Minibinder trials against a bacterial heavy-metal-associated domain-containing protein

Target sequence: MRTEILKVTGMTCGGCVSIIENALRTVPGVSSVAVSLANQEAIVQFSEAQTSQEQLQSAIEKAGYGVAKSGLAAPVSAKGGCCA

Starting binder sequence: SLRVYRRFLRMLKEFARENPKHLPKAVVKIIKKMTVEDIEKGEMYFIDEDDGEEYVVKIEVYPEDENYYVLELYFFDKNGNLIFFIWMPMPKN

In silico complex, binder last:
């Protein structure tokens, strides 16, 4: 069991939370997800035997959000279109 | 059922204990004070004694499918802004 902290860019409102939750829910081995809107962080507990940080990052990026753990400043804009 | 709520409450308290530096202090305090009754009611009100700030927590527990229950927690400040969210699946067995 491992905890990974992902800096997620583009989280602008509460509607983004359900989108990120749904994306991470599709990843096998995720034990819990916590999202801090104030810090723009996702705190994910997962089984290293079933998934990896790269799979978690890919799921968030597929949902339309950026992840700073990829080694770049967060160039991805908030295209996720969360609540108005 | 009460067994599902007790299991989720235990999992929540372990989560807060393992990750205190990544959680707002109010969230940690709320989880420490949370009871099975709060989960059963689906909501909890909390006033942080240190700063007097008020929080509302919405709690949803539901069967995702035949294999899993899910717990969702939505933490709101007094202005109605969502400040923190927790999603936690649990196998039914």
């Amino acid at each position: 069991m491992r905890t990974e902290i992902l800096k997620v860019t583009g989280m602008t409102c509460g509607g983004c939370v359900s989108i990120i939750e749904n994306a991470l829910r599709t990843v096998p081995g995720v034990s819990s997800v916590a999202v801090s809107l104030a810090n723009q962080e996702a705190i994910v507990q997962f089984s290293e035997a079933q998934t990896s940080q790269e799979q978690l990052q890919s799921a968030i990026e597929k949902a339309g959000y950026g992840v700073a753990k990829s080694g770049l400043a967060a160039p991805v804009s908030a295209k996720g279109g969360c609540c108005a | 059922s009460l067994r599902v709520y007790r299991r989720f409450l235990r999992m929540l308290k372990e989560f807060a204990r393992e990750n205190p530096k990544h959680l707002p202090k109010a969230v940690v305090k709320i989880i420490k004070k949370m009871t099975v009754e709060d989960i059963e009611k689906g909501e909890m009100y909390f006033i942080d004694e240190d700063d007097g700030e008020e929080y509302v927590v919405k709690i949803e527990v539901y069967p995702e499918d035949e294999n899993y229950y899910v717990l969702e927690l939505y933490f709101f400040d007094k202005n109605g802004n969502l400040i923190f969210f927790i999603w936690m699946p649990m196998p039914k067995n």

All structures and binding changes described here were predicted by computation, and none was observed experimentally.

Trial 1. The starting binder received Asn19His, Glu64Ile and Leu82Trp. Asn19 had grazed target Thr3 and Gln45, Glu64 had formed a salt bridge with target Arg25, and Leu82, in a loop, had rested against target Gly14, Val17 and Leu37. The variant was predicted to be strongly affinity-reducing, and the starting design remained the incumbent. No reliable binding arrangement emerged. Tryptophan may have been too bulky for that site, but the changes could not be separated.

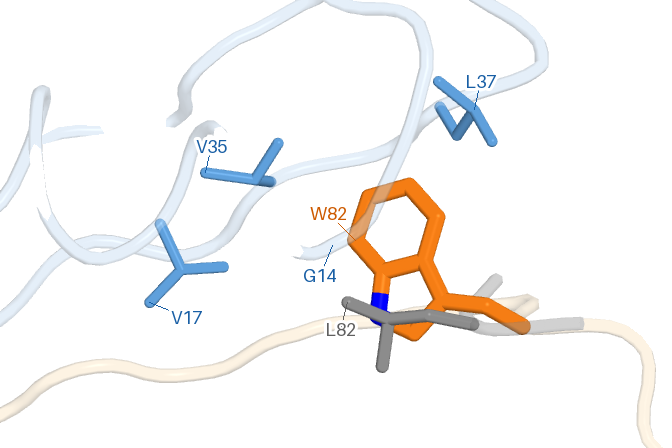
Leu82Trp near target Gly14, Val17, Val35 and Leu37, with the old side chain gray, the new one orange and target residues blue. Here and below, any dashes link polar atoms that lie close in one sampled model; the text follows the consensus of the predictions, so the two can differ.

Trial 2. The binder changes were Tyr62Gln, Glu64Gln and Ile83Met. Tyr62 had brushed target Glu21 and Arg25, Glu64 had paired with Arg25, and Ile83 had shared a backbone hydrogen bond with target Leu37. The computed verdict was neutral, and the incumbent stayed. Gln62 made no lasting contact, Gln64 lay against Arg25, and Met83 kept the backbone bond. The salt bridge therefore seemed dispensable.

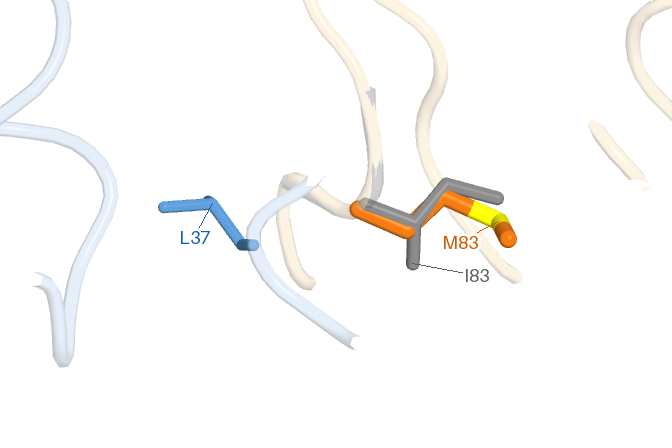
Ile83Met beside target Leu37.

Trial 3. Asn19Leu was combined with Phe84Gln and Trp87Val, both on the binder's fourth strand. Asn19 had been marginal, while Phe84 had covered target Ala34, Val35, Ser36 and Ile43. Trp87 had touched target Glu21, Arg25 and Val33, hydrogen-bonding to Glu21 and, backbone to backbone, to Val33. These changes greatly weakened predicted binding and were dropped. The complex had no dependable model, plausibly because removing both aromatic rings took away too much buried surface.

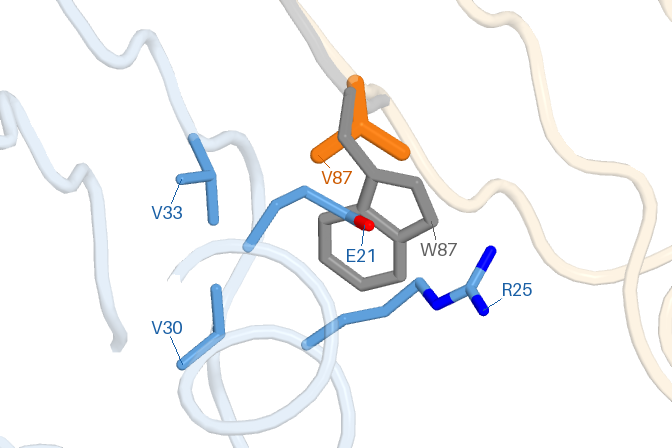
Trp87Val with target Glu21, Arg25, Val30 and Val33.

Trial 4. The binder received Leu82Ile, Phe85Leu and Ile86Asn. Leu82 had touched target Gly14, Val17 and Leu37; Phe85 had met target Val17, Glu21 and Val35, with a backbone bond to Val35; and Ile86 had skimmed target Val33 and Ala34. The variant was modelled as affinity-neutral and was not kept. Ile82 lost Leu37, Leu85 lost the packing against Val35 but kept the bond, and Asn86 met Ala34. Binder His22 gained hydrogen bonds to target Asn39 and Glu41 while the Glu64 salt bridge disappeared, so gains may have offset losses.

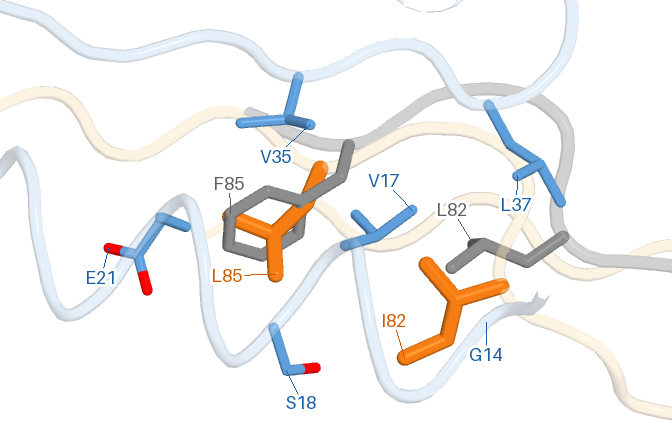
Phe85Leu and Leu82Ile with target Gly14, Val17, Ser18, Glu21, Val35 and Leu37.

Trial 5. Pro89Arg was made alone at the end of the binder's fourth strand, where proline had leaned on target Ser31. The prediction was stabilizing for binding, and the variant became the incumbent. Arg89 formed a backbone-to-backbone hydrogen bond with Ser31 and also bonded to the backbone of target Val30. Proline lacks an amide hydrogen, so replacing it probably let the strand pairing extend. This apparently outweighed the nearby like charge of target Arg25 and the loss of the bond from binder Trp87 to target Glu21.

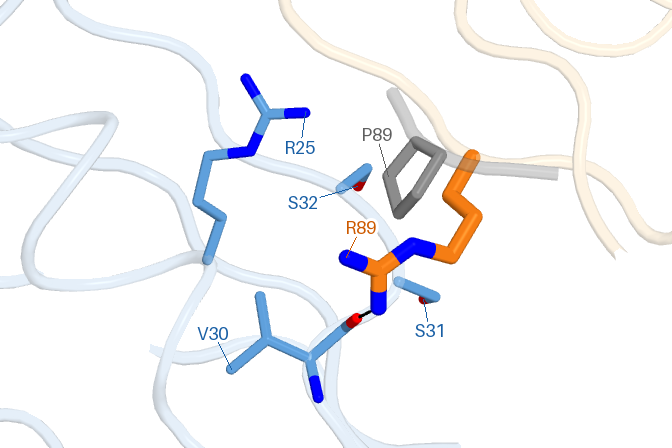
Pro89Arg with target Arg25, Val30, Ser31 and Ser32.

Trial 6. Phe15Tyr added a hydroxyl to a ring on the binder's first helix that had rested on target Ala34 and Ile43. It left predicted binding about as it was and was not adopted. Tyr15 touched target Gln45 instead, and binder Tyr62 gained a hydrogen bond to target Arg25. The more polar ring appeared to trade one contact patch for another.

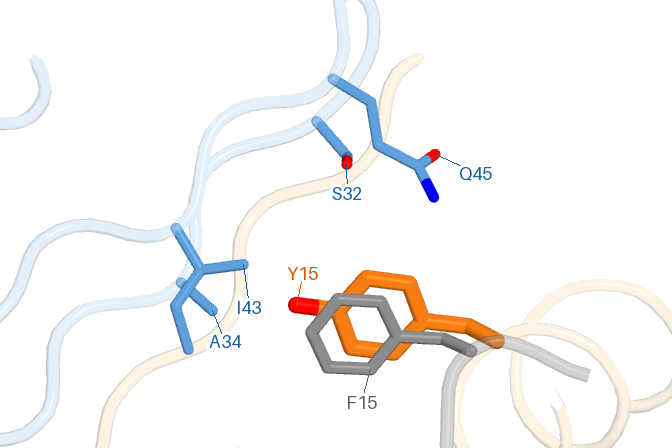
Phe15Tyr with target Ser32, Ala34, Ile43 and Gln45.

Trial 7. Phe76Tyr altered a residue on the binder's third strand that had no regular target contact. The change was computed to be affinity-neutral, and the incumbent stood. Tyr76 also stayed clear of the target, presumably leaving its hydroxyl without a partner there.

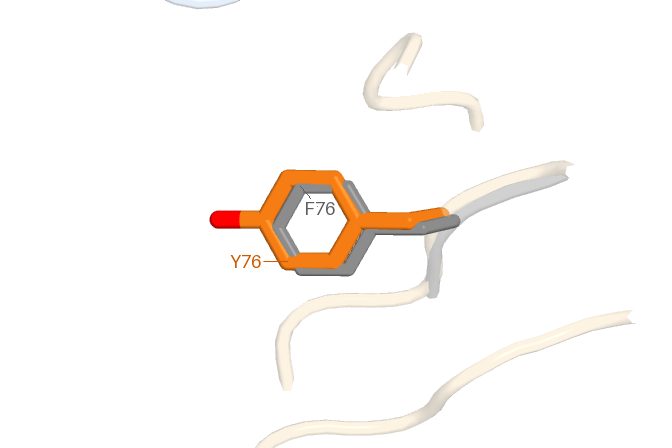
Phe76Tyr, with no target residue close enough to draw.

Trial 8. The binder changes were Glu18His, Trp87His and Met88Leu. Glu18 had grazed target Gln45, and Met88 had touched target Ser32. Trp87 had spanned target Glu21, Arg25, Ser31, Ser32 and Val33. The computed verdict was strongly destabilizing for binding, and the variant was discarded. His18 made no steady contact, and Leu88 retained Ser32. His87 hydrogen-bonded to Glu21 and kept the Val33 backbone bond, but no longer covered Ser31, Ser32 or Val33. The smaller ring was the likeliest cause, since it could not reach across both the target's helix and its strand.

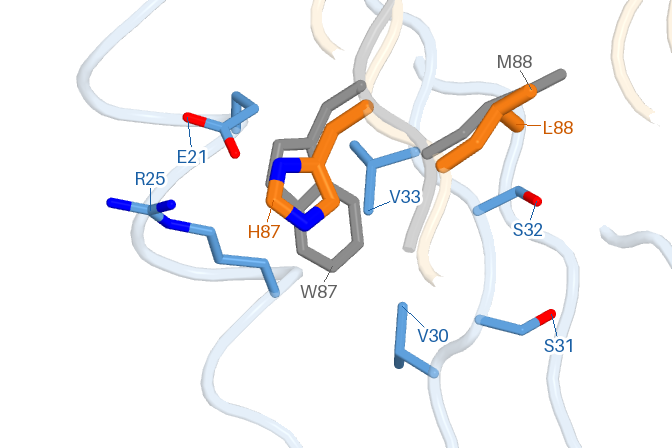
Trp87His and Met88Leu with target Glu21, Arg25, Val30, Ser31, Ser32 and Val33.

Trial 9. The binder received Glu43Val, Phe85Leu and Ile86Met. Its Glu43 had been away from the target, Phe85 had met target Val17, Glu21 and Val35, and Ile86 had skimmed target Val33 and Ala34. The set strengthened predicted binding and became the incumbent. Val43 made no contact and Met86 remained marginal, while Leu85 lay along target Val17, Ser18 and Glu21 and kept the Val35 backbone bond. Binder His22 and Pro24 gained target Asn39 and Ser36, respectively; Arg89 was no longer close to target Arg25, and the Glu64 salt bridge was lost. The binder may have settled more favorably, but Leu85 had also appeared in neutral trial 4 and could not be credited alone.

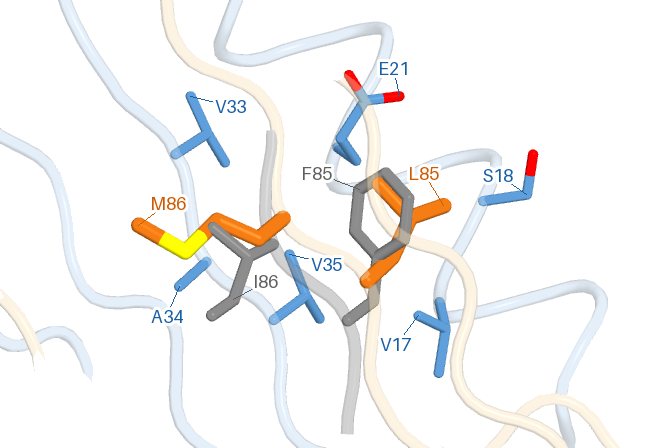
Phe85Leu and Ile86Met with target Val17, Ser18, Glu21, Val33, Ala34 and Val35.

Trial 10. The binder changes were Phe15Val, Tyr62Gln and Leu85Met. Phe15 had rested on target Ala34 and Ile43, Tyr62 had brushed target Arg25, and Leu85 had lined target Val17, Ser18 and Glu21. The variant was predicted to be affinity-reducing and was set aside. Val15 and Gln62 made no lasting contact, and Met85 retained only Glu21 and the backbone bond to target Val35. Gln62 had been tolerated in trial 2, so lost hydrophobic packing at binder positions 15 and 85 was the more likely explanation.

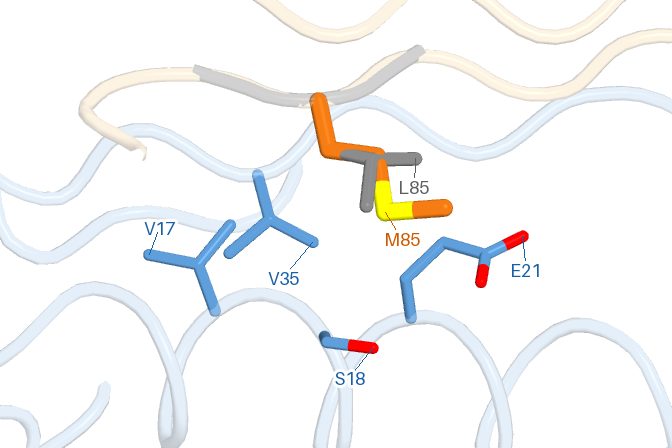
Leu85Met with target Val17, Ser18, Glu21 and Val35.

Trial 11. Lys58Glu reversed a charge on the binder's second strand, at a site without steady target contact. The prediction was neutral for binding, and the incumbent stayed. Glu58 was equally uninvolved, probably too distant for its charge to matter.

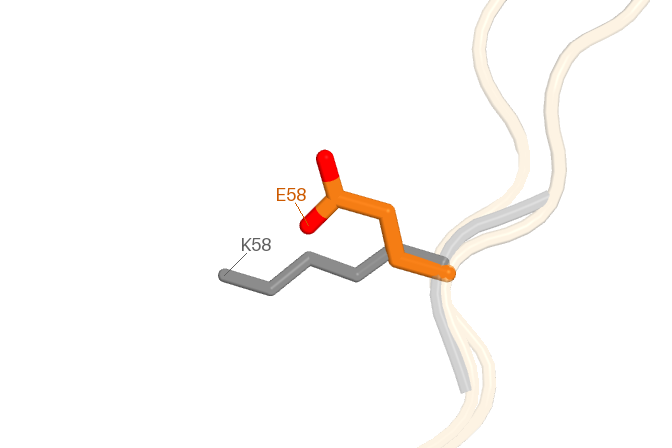
Lys58Glu, with no target residue within drawing range.

Trial 12. The binder received His22Asp, Trp87His and Met88Gln. His22, in a loop, had touched target Ile5 and Ile43 and hydrogen-bonded to target Asn39 and Glu41. Trp87 had covered target Glu21, Arg25 and Val30 through Val33, and Met88 had met target Ser32. The changes sharply weakened modelled binding and were dropped. Asp22 replaced the Glu41 bond with a like-charge encounter, His87 kept only Arg25 and the Val33 backbone bond, and Gln88 merely grazed Ser31 and Ser32. Repulsion and lost surface probably both contributed.

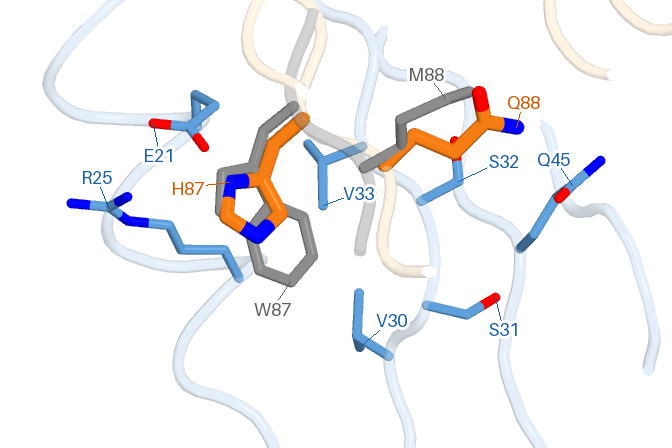
Trp87His and Met88Gln with target Glu21, Arg25, Val30 through Val33, and Gln45.

Trial 13. Glu40Ala removed a charge from the binder's third helix, where the residue had not engaged the target. The change was predicted to be affinity-neutral and was not kept. Ala40 made no contact either, consistent with a site outside the interface.

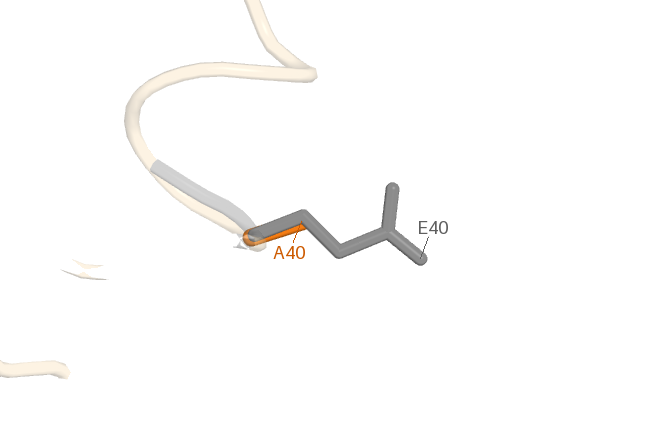
Glu40Ala, with no target residue near enough to show.

Trial 14. Glu40Ala was tried again, with Leu12Val in the binder's first helix and Pro20Glu in the following loop. None of the old residues had steadily touched the target. The computed verdict was stabilizing for binding, and all three changes entered the incumbent. The new residues made no contact either. Binder Asn19 gained target Ile43, while binder His22 lost Ile43 and its bond to target Glu41. The helix and loop may have shifted, but the contacts did not explain the gain.

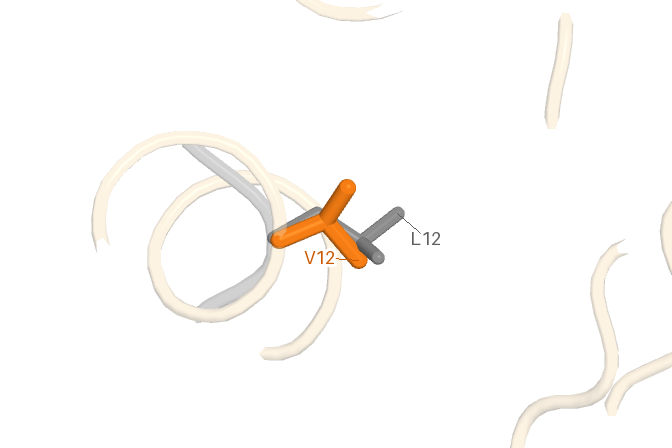
Leu12Val, with no target residue close enough to draw.

Trial 15. The binder changes were Pro24Val, Leu82Val and Arg89Tyr. Pro24 had rested against target Ser36 and Asn39, Leu82 against target Gly14 and Val17, and Arg89 had shared a backbone bond with target Ser31. The set greatly weakened predicted binding, and the incumbent stood. Val24 only skimmed target Ser36, Ala38 and Asn39, whereas Val82 and Tyr89 preserved their predecessors' contacts. Losing proline may have loosened the loop, but the contacts hardly accounted for so large a fall.

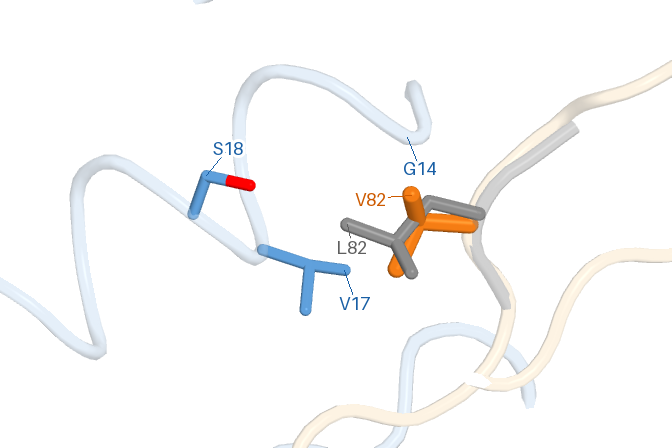
Leu82Val with target Gly14, Val17 and Ser18.

Trial 16. The binder received Leu2Asn, Phe8Met and Leu85Ile. Leu2 and Phe8, in the first helix, had lacked steady target contact, while Leu85 had lined target Val17, Ser18 and Glu21. The variant was modelled as affinity-enhancing and became the incumbent. Asn2 and Met8 stayed off the target, Ile85 kept the same partners and the backbone bond to target Val35, and binder His22 regained target Ile43. Beta-branched isoleucine favors strands and may have steadied this one, although its effect was not isolated.

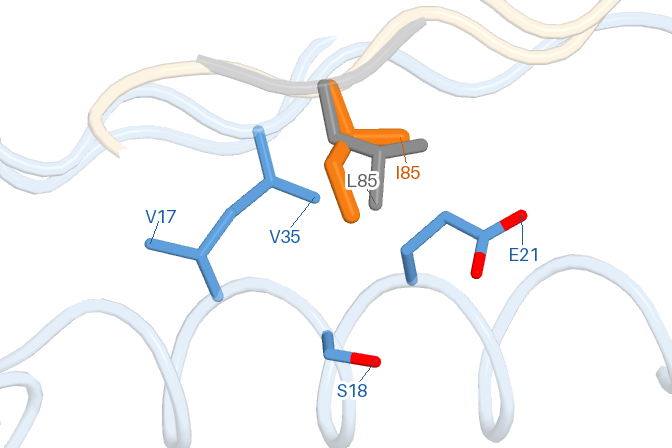
Leu85Ile with target Val17, Ser18, Glu21 and Val35.

Trial 17. The binder changes were Phe84Asn, Ile85Ala and Met86Ile. Phe84 had covered target Ala34, Val35 and Ser36, Ile85 had lined target Val17, Ser18 and Glu21, and Met86 had grazed target Val33 and Ala34. The prediction was neutral for binding, and the incumbent stayed. Asn84 hydrogen-bonded to Ser36 and the Val35 backbone, Ala85 kept only its backbone bond to Val35, and Ile86 met Ala34. These new interactions may have compensated for the lost packing.

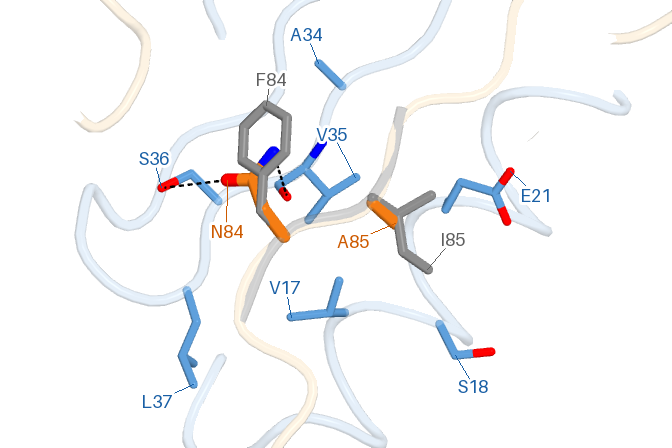
Ile85Ala and Phe84Asn with target Val17, Ser18, Glu21 and Ala34 through Leu37.

The best design came from trial 16 and was predicted to bind far better than the start, with a confidently modelled interface. It carried Leu2Asn, Phe8Met, Leu12Val, Pro20Glu, Glu40Ala, Glu43Val, Phe85Ile, Ile86Met and Pro89Arg.

Final binder sequence: SNRVYRRMLRMVKEFARENEKHLPKAVVKIIKKMTVEDIAKGVMYFIDEDDGEEYVVKIEVYPEDENYYVLELYFFDKNGNLIFIMWMRMPKN

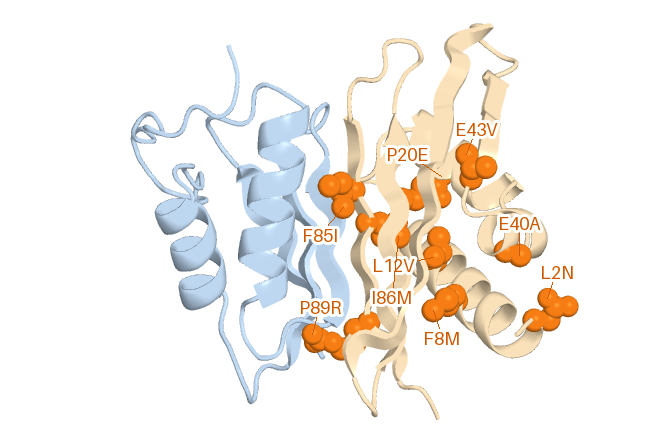
The whole final complex, with the target pale blue, the binder pale orange and side chains differing from the start as orange spheres.

The predictions favored a binder strand that paired through the backbones of positions 83, 85, 87 and 89 with target Leu37, Val35, Val33 and Ser31, respectively. Arginine in place of proline at 89 extended that pairing and was the only gain traced to a single change. Tryptophan was favored at 87, spanning target Glu21, Arg25 and Val30 through Val33; every variant with a smaller residue there fared far worse, though always alongside other changes. Isoleucine or leucine at 85 suited target Val17, Ser18 and Glu21, and phenylalanine at 84 suited Ala34 through Ser36, although alanine was tolerated at 85 when accompanied by Asn84 and Ile86.

Around that strand, the predictions favored an aromatic ring at binder position 15, histidine at 22 near target Ile5 and Ile43, proline at 24, and leucine or isoleucine at 82 beside target Gly14. The salt bridge from binder Glu64 appeared unnecessary. The features to avoid, each inferred from combined changes, were a smaller side chain at binder position 15 or 87, tryptophan at 82, and a negative charge at 22 facing target Glu41.